# Nanobody replacements against an Asp23 family protein

The target was an Asp23 family protein (cell envelope-related function) from Pseudonocardiaceae, possibly a single domain of it.

Target sequence: MTAPLADTVAEAVLAHPAVHRLDPGPFGALASYLPGRRVEGVRAAGPGEPVEIGVVLKLGGPVPEVVADLRARVREVAGDVPVDVTVTDVVLAGDD

Starting nanobody, numbered sequentially: EVQLVESGGGLVQAGGSLRLSCVASGITFSSKLMAWYRQPPGNERDWVATILREYTEYADSVKGRFTVSRDNAKNTLYLQMNSLEPEDTATYYCWDDKGDIWGQGTLVTVSS

The predicted pose of the binder on its target:
């Protein structure tokens, strides 16, 4: 049983403690379209293809290091592909 | 290809000020997240400051002394450094997250 790549990427990204939520960006364009639904904040067409993610981060550490860690996490599930990370906003730690 | 070019470094006395610039150029560049890092002689690169639109973030060692800013019309990132100390001596790099791009660096030397 294989989940769609977009779901697997979304799960891996959301598991990072500094991630508040996935974000499709100001125009809502960053998403993966699946039968009957969308995965917002992830563009992942398939294995071997570039992956794009959009995130809102929690404050708590240097943002560039969080982004590097997210890129590594995405590659763990999507393979050695270009990963484009867009940070759309930052929120205070503990604002859940 | 996106390229980042730092400038504004030099020799300055302790207590002095410098303003660094980082000009982004290339075929396509649309990152909102940028940062400054520095590499002291013989040491690893350390994070200095981050900017995302209006949000700014600073390392504790520079907070209150350094200010990061951005001029989107000129596609330029700035670092205003005040009250410089010998410990601020380093090569300063700008960094853009989209594609993990680094500049060549500009050397800042702070004499006591």
């Amino acid at each position: 049983m294989t989940a769609p790549l977009a779901d697997t990427v979304a799960e891996a990204v959301l598991a990072h403690p500094a991630v508040h939520r996935l974000d499709p960006g100001p125009f809502g364009a960053l998403a993966s379209y699946l039968p009957g639904r969308r995965v917002e904040g992830v563009r992942a067409a398939g294995p071997g293809e570039p992956v794009e993610i959009g995130v809102v981060l929690k404050l708590g550490g240097p943002v560039p290091e969080v982004v590097a860690d997210l890129r590594a996490r995405v590659r763990e599930v999507a393979g050695d592909v270009p990963v484009d990370v867009t940070v759309t906003d930052v929120v205070l730690a503990g604002d859940d | 290809e996106v390229q980042l070019v730092e400038s504004g470094g030099g020799l300055v006395q302790a207590g002095g000020s410098l303003r660094l610039s980082c000009v982004a150029s290339g075929i396509t560049f649309s990152s909102k997240l940028m940062a400054w890092y520095r590499q002291p002689p013989g040491n690893e690169r350390d994070w200095v400051a981050t900017i995302l639109r209006e949000y700014t973030e600073y390392a504790d060692s520079v907070k209150g002394r350094f200010t990061v800013s951005r001029d989107n019309a000129k596609n330029t990132l700035y670092l205003q450094m005040n009250s410089l100390e010998p410990e601020d001596t380093a090569t300063y790099y700008c960094w853009d997250d989209k594609g993990d791009i680094w500049g060549q660096g500009t050397l800042v030397t702070v004499s006591s």

All structures and outcomes described here were predicted by a model, and none was measured experimentally.

## Positions in CDR1 and CDR2

The first candidate had asparagine in place of the binder's Ser30, and predicted binding was essentially flat. Neither residue made a steady contact from this CDR1 position, so the exchange of small polar side chains apparently mattered little. The starting design remained the current lead.

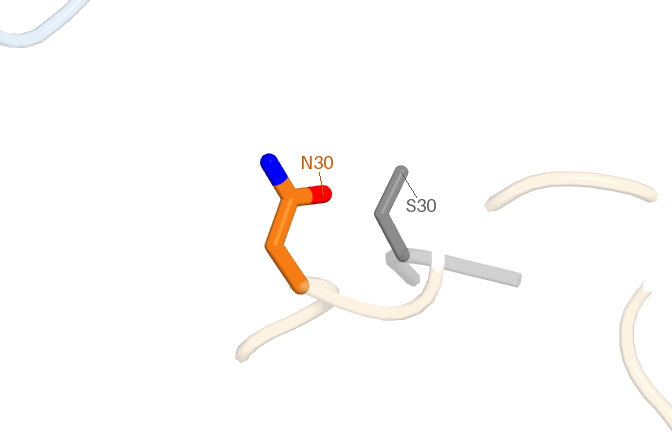
Asparagine in place of Ser30, with the old side chain gray and the new one orange; target residues, blue in these close-ups, are too distant to appear here. Dashes in these pictures mark polar contacts in a single prediction; the discussion ignores those that don't recur across predictions.

Isoleucine in place of Thr56, in CDR2, likely made a looser binder than the current lead. Threonine had no stable contact with the target, yet the variant could not be placed on it with confidence. The contacts did not explain this result, and the replacement was set aside.

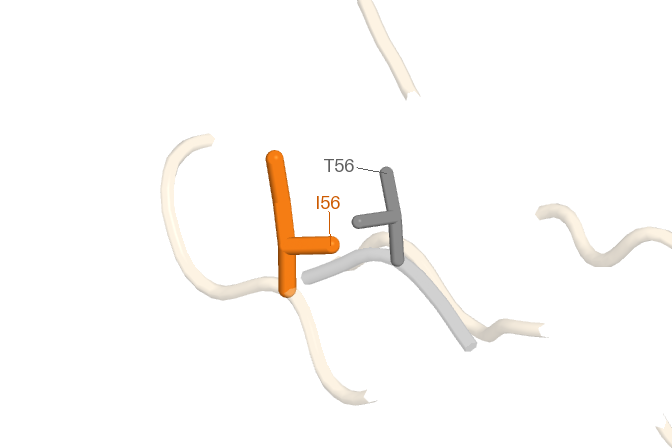
Isoleucine in place of Thr56, with no target residue near enough to draw.

With tyrosine in place of Thr50, also in CDR2, the modelled grip on the target loosened. Threonine had rested against the target's Pro64, as had the binder's Tyr37, Trp47 and Trp95. The variant yielded no reliable complex, perhaps because this crowded site had no room for another aromatic ring. Thr50 was kept.

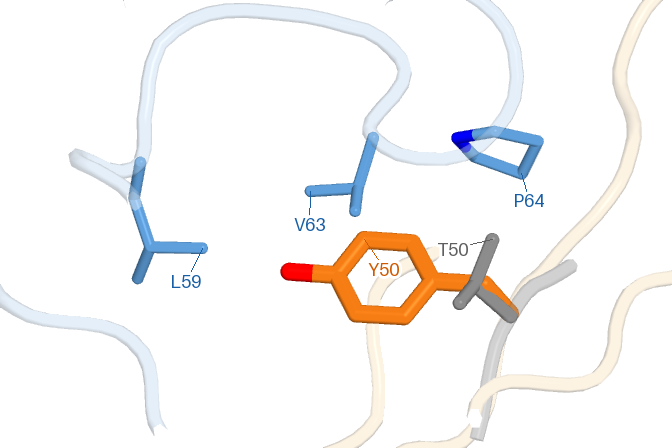
Tyrosine in place of Thr50, beside target Leu59, Val63 and Pro64.

## CDR3 and the target's strands

For tyrosine in place of Lys98, predicted binding went down. This CDR3 lysine had lain against the target's Asp84, formed a salt bridge with it and hydrogen-bonded to target Thr86. Tyrosine lacks the positive charge that complements aspartate, which may explain why no dependable binding mode emerged. The current lead was unchanged.

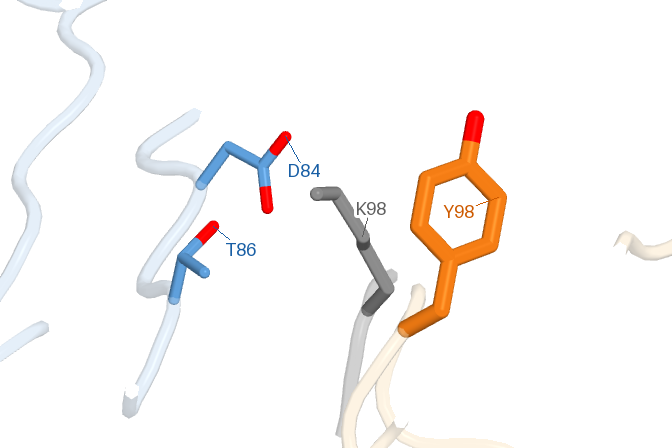
Tyrosine in place of Lys98, beside target Asp84 and Thr86.

## The surface around target Val63

Tyrosine in place of the binder's Leu33 was expected to give a weaker binder. Leucine had made a nonpolar contact from CDR1 to the target's Val63, whereas the variant's position on the target was uncertain. A large, hydroxyl-bearing ring was probably a poor match for this aliphatic surface, and leucine stayed.

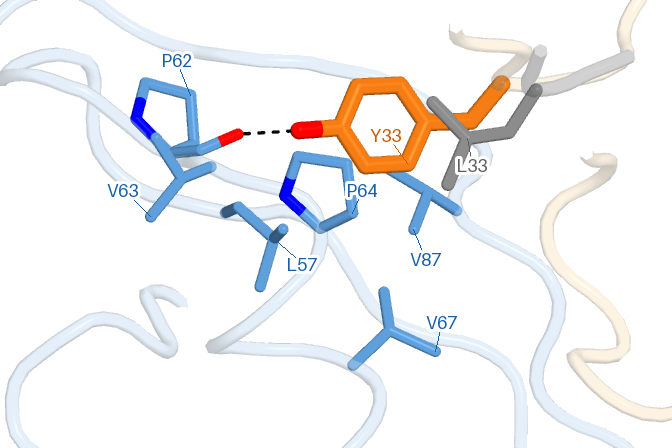
Tyrosine in place of Leu33, among target Leu57, Pro62, Val63, Pro64, Val67 and Val87.

When arginine stood in place of Tyr55, in CDR2, the predicted hold on the target slackened. The tyrosine ring had covered the target's Leu59 and Val90. Arginine offered a flexible, charged chain to these hydrophobic residues, a plausible reason that the variant found no settled pose. It was not adopted.

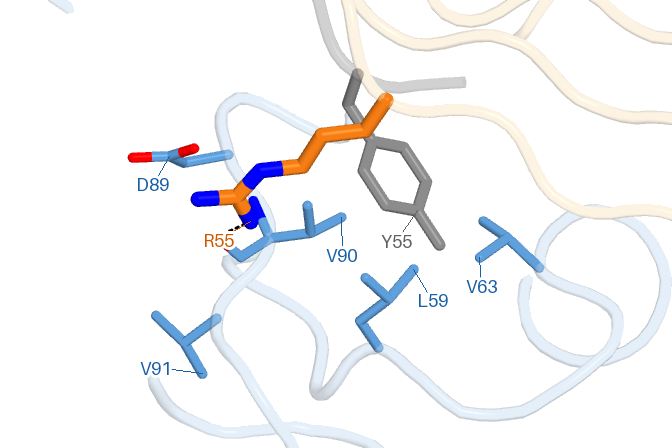
Arginine in place of Tyr55, beside target Leu59, Val63, Asp89, Val90 and Val91.

## The CDR loops in combination

The next candidate combined proline in place of Arg53, phenylalanine in place of Tyr55 and tryptophan in place of Asp97, and computed binding fell. Arg53 had formed a salt bridge with target Asp89 and a hydrogen bond to the backbone of target Thr88. Tyr55 had touched target Leu59 and Val90, and the backbone of Asp97 had hydrogen-bonded to target Arg71.

No trustworthy complex was obtained. Proline may have constrained CDR2, or tryptophan may have crowded CDR3, but the effects could not be separated. The current lead stood.

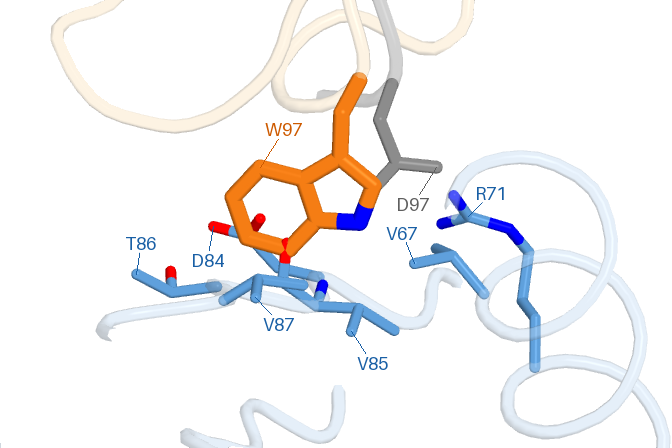
Tryptophan in place of Asp97, overlaid on the earlier design's pose near target Val67, Arg71 and Asp84 through Val87.

Asparagine in place of Ser30, isoleucine in place of Thr56 and asparagine in place of Asp97 together likely made a tighter binder. Binder positions 30 and 56 still had no steady contact with the target. Asn97 retained the backbone hydrogen bond to target Arg71 and added hydrogen bonds to that arginine and to the backbone of target Val85.

Unlike a charged aspartate, asparagine can donate as well as accept hydrogen bonds, which could suit a site offering both an arginine and exposed strand backbone. Asn97 was thus a plausible source of the gain, especially as Asn30 alone had been neutral and Ile56 alone unfavorable, but it was never tested separately. All three replacements were carried forward as the current lead.

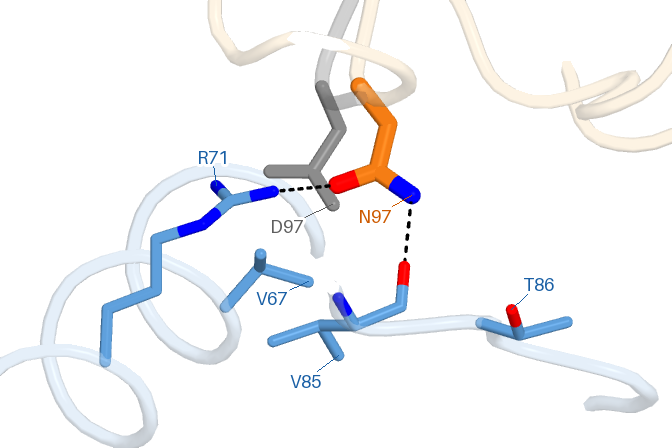
Asparagine in place of Asp97, beside target Val67, Arg71, Val85 and Thr86.

## The hydrophobic patch and the adjoining loop

With isoleucine in place of the binder's Leu33, the modelled grip loosened greatly. In the current lead, leucine reached both Val63 and Val87 of the target, but the variant could not be docked convincingly. Isoleucine is equally large and similarly hydrophobic, though it branches nearer the backbone, so shape appeared to matter here. Leucine was retained.

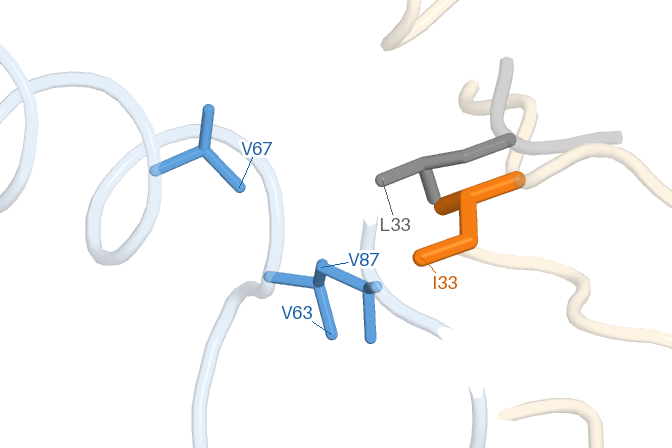
Isoleucine in place of Leu33, beside target Val63, Val67 and Val87.

For phenylalanine in place of Tyr55, predicted binding rose sharply. The ring kept its contacts with target Leu59 and Val90 and now also met target Val63. Elsewhere, the binder's Glu57 came to rest against target Pro62, while its Leu33 lost touch with target Val87.

Removing the hydroxyl probably let the ring settle into the nonpolar patch without burying a polar group. The result also suggested that phenylalanine had not been the problem in the earlier combination with Pro53 and Trp97. This candidate became the current lead.

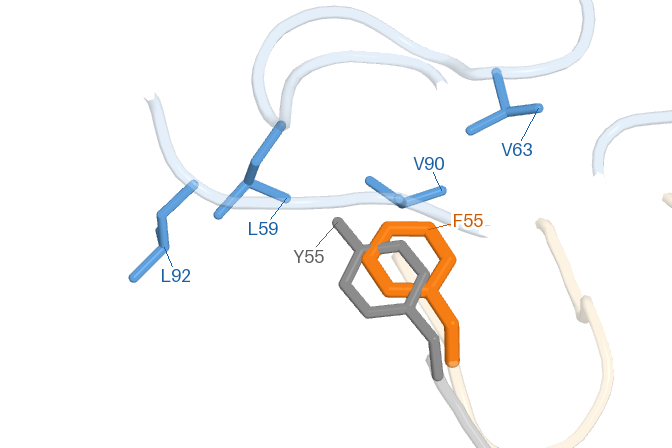
Phenylalanine in place of Tyr55, among target Leu59, Val63, Val90 and Leu92.

Methionine in place of Phe55 was predicted to make a much looser binder. It still touched target Leu59 and Val90 but missed Val63, and the whole pose shifted. The binder's Trp47 and Thr50 came away from target Pro64, and its Leu52 from target Val87. In exchange, binder Leu33 regained target Val87, and binder Tyr37 met target Pro62 and hydrogen-bonded to the backbone of target Val63.

The new contacts evidently did not compensate. A flexible chain may have held the binder in register less well than a rigid ring, and Phe55 was kept.

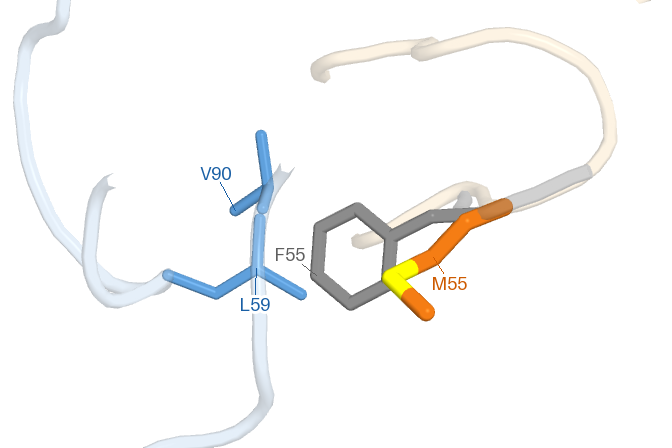
Methionine in place of Phe55 near target Leu59 and Val90, with the old binder overlaid on the new pose.

With methionine in place of the binder's Glu57, the computed hold on the target weakened greatly. This CDR2 glutamate had lain against target Pro62 and hydrogen-bonded to the backbone of target Val63. Methionine has a similar reach but accepts hydrogen bonds poorly, which could explain the absence of a well-defined complex. The current lead stood.

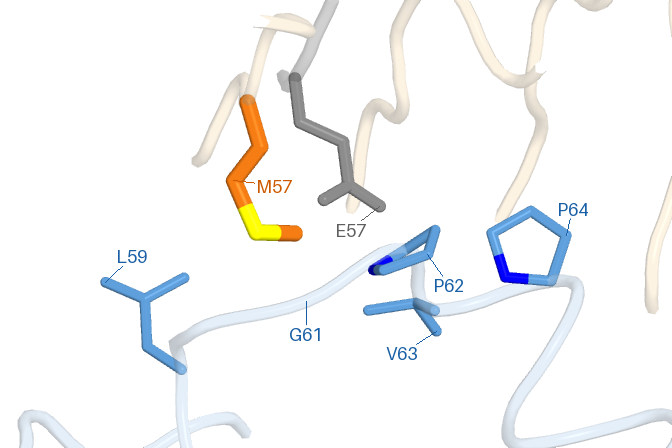
Methionine in place of Glu57, beside target Leu59 and Gly61 through Pro64.

For leucine in place of Phe55, predicted binding dropped steeply. Phenylalanine had spanned target Leu59, Val63 and Val90, while the leucine variant had no reliable placement. Taken with the methionine result, this suggested that hydrophobicity was insufficient and that the patch favored a broad, flat ring. Phenylalanine stayed.

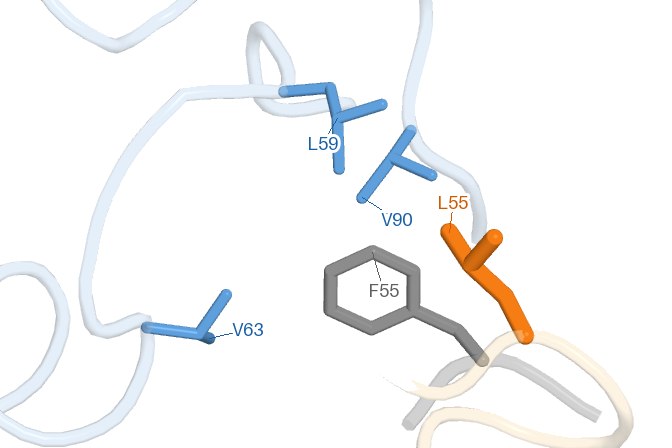
Leucine in place of Phe55, beside target Leu59, Val63 and Val90.

Asparagine in place of the binder's Glu57 likely made a far weaker binder, and the model could not position it with confidence. Asparagine can hydrogen-bond, but it is shorter and uncharged. Since methionine had also fared badly, the contacts with target Pro62 and the Val63 backbone seemed to need both reach and a strong acceptor. Glutamate was retained.

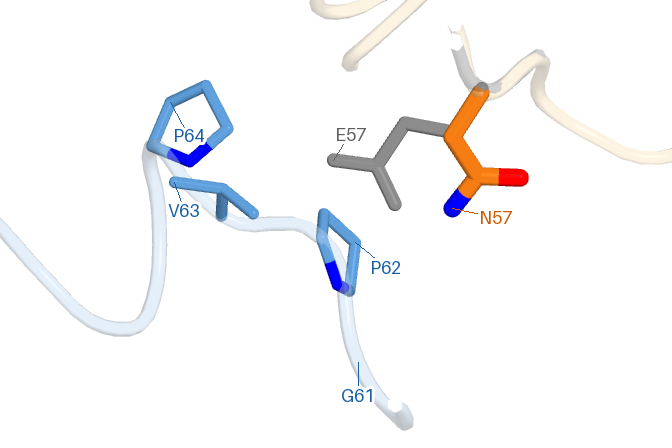
Asparagine in place of Glu57, overlaid on the earlier design's pose beside target Gly61 through Pro64.

## CDR2 at the strand edge

With glycine in place of Arg53, the predicted grip tightened. In the current lead, arginine had hydrogen-bonded to the backbone of target Thr88 but no longer showed its original salt bridge to target Asp89. Glycine made no steady contact, so the contacts did not account for the gain. It may have allowed CDR2 a more relaxed turn. Gly53 was carried forward in the current lead.

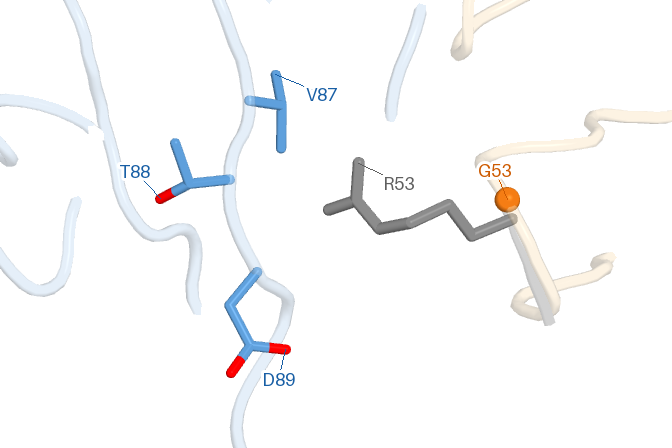
Glycine in place of Arg53, beside target Val87, Thr88 and Asp89.

## The residues facing target Val63 and Pro64

One candidate carried methionine in place of Leu33, methionine in place of Ala35 and serine in place of Asp100, and computed binding fell heavily. These binder residues had touched target Val63, Pro64 and Arg71, respectively. The variant gave no credible pose. Longer chains may have crowded the nonpolar site, and serine removed a negative charge near the arginine, but no single cause was isolated. None was adopted.

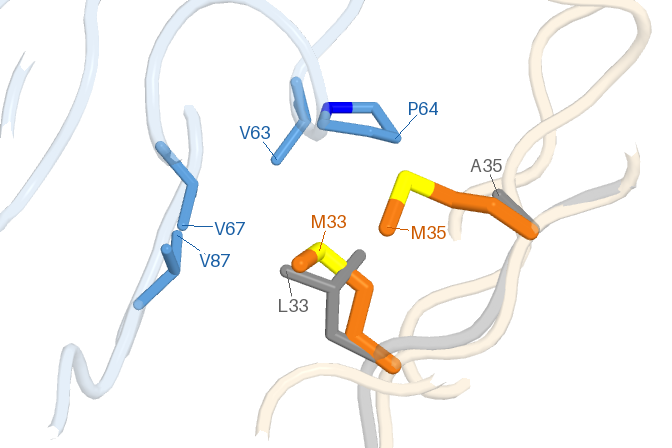
Methionines in place of Leu33 and Ala35, overlaid on the earlier design's pose near target Val63, Pro64, Val67 and Val87.

Serine in place of Thr50, methionine in place of Glu57 and methionine in place of Trp95 together likely made a much looser binder, whose placement was uncertain. Thr50 and Trp95 had both pressed against target Pro64, and Glu57 had engaged target Pro62 and the Val63 backbone. Met57 alone had already been very unfavorable in an earlier lead, so the cost of the smaller side chains around the proline remained unknown. The current lead was unchanged.

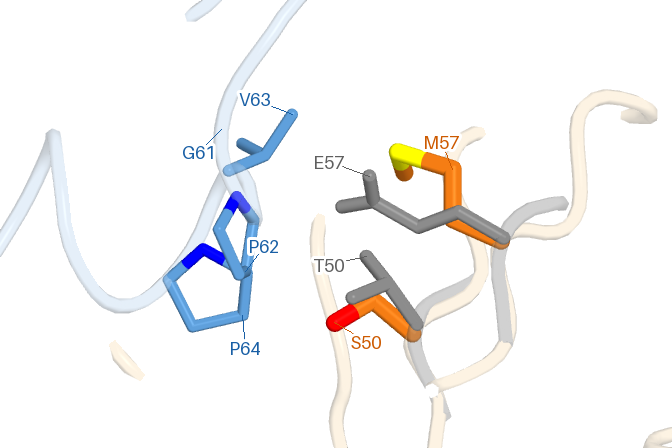
Methionine in place of Glu57 and serine in place of Thr50, overlaid on the earlier design's pose beside target Gly61 through Pro64.

Isoleucine in place of Leu33 was tried again, now with Phe55 and Gly53 present, and the modelled grip loosened markedly. Leucine had contacted target Val63, and the variant again lacked a dependable pose. The preference for leucine's shape apparently persisted despite the changes in CDR2, and leucine was kept.

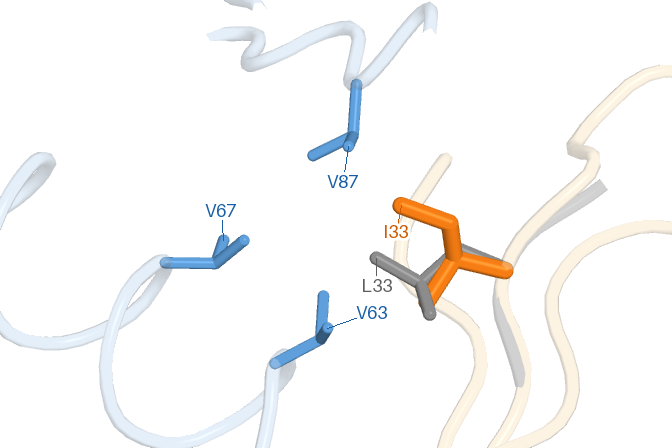
Isoleucine in place of Leu33, overlaid on the earlier design's pose near target Val63, Val67 and Val87.

## The resulting interface

The best design overall was the lead that introduced Gly53, which also carried Asn30, Phe55, Ile56 and Asn97. It was predicted to bind far better than the starting nanobody, and its interface was modelled with confidence.

Final sequence: EVQLVESGGGLVQAGGSLRLSCVASGITFNSKLMAWYRQPPGNERDWVATILGEFIEYADSVKGRFTVSRDNAKNTLYLQMNSLEPEDTATYYCWDNKGDIWGQGTLVTVSS

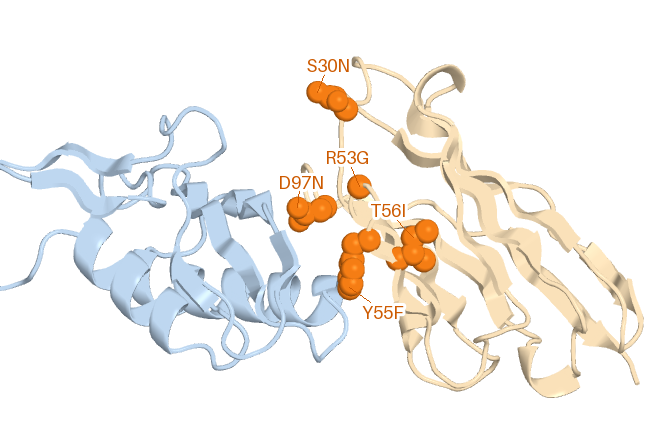
The final complex, with the target pale blue, the binder pale orange and the side chains that differ from the start as orange spheres.

The predictions favored a closely fitted, largely nonpolar surface around the target's Pro64, at the start of a helix. The binder supplied small side chains at Ala35 and Thr50 and aromatic ones at Tyr37, Trp47 and Trp95, with Tyr37 also hydrogen-bonding to target Glu65. Binder Leu33 met target Val63, binder Leu52 met target Val87, and binder Phe55 covered target Leu59 and Val90. An aromatic ring without a hydroxyl at position 55 gave the largest predicted gain from a single replacement.

At the margins, the predictions favored polar groups able to reach the target's backbone: binder Glu57 for target Val63, and binder Asn97 for target Val85 and Arg71, although Asn97 was assessed only in combination. Binder Asp100 also lay against that arginine. Binder position 53 needed no direct contact and did better as glycine than as arginine.

The predictions argued against tyrosine at binder positions 33, 50 and 98, isoleucine at 33, arginine or aliphatic chains at 55, and a shorter or nonpolar substitute for Glu57. Overall, they favored a precise match of shape over added bulk or hydrophobicity alone.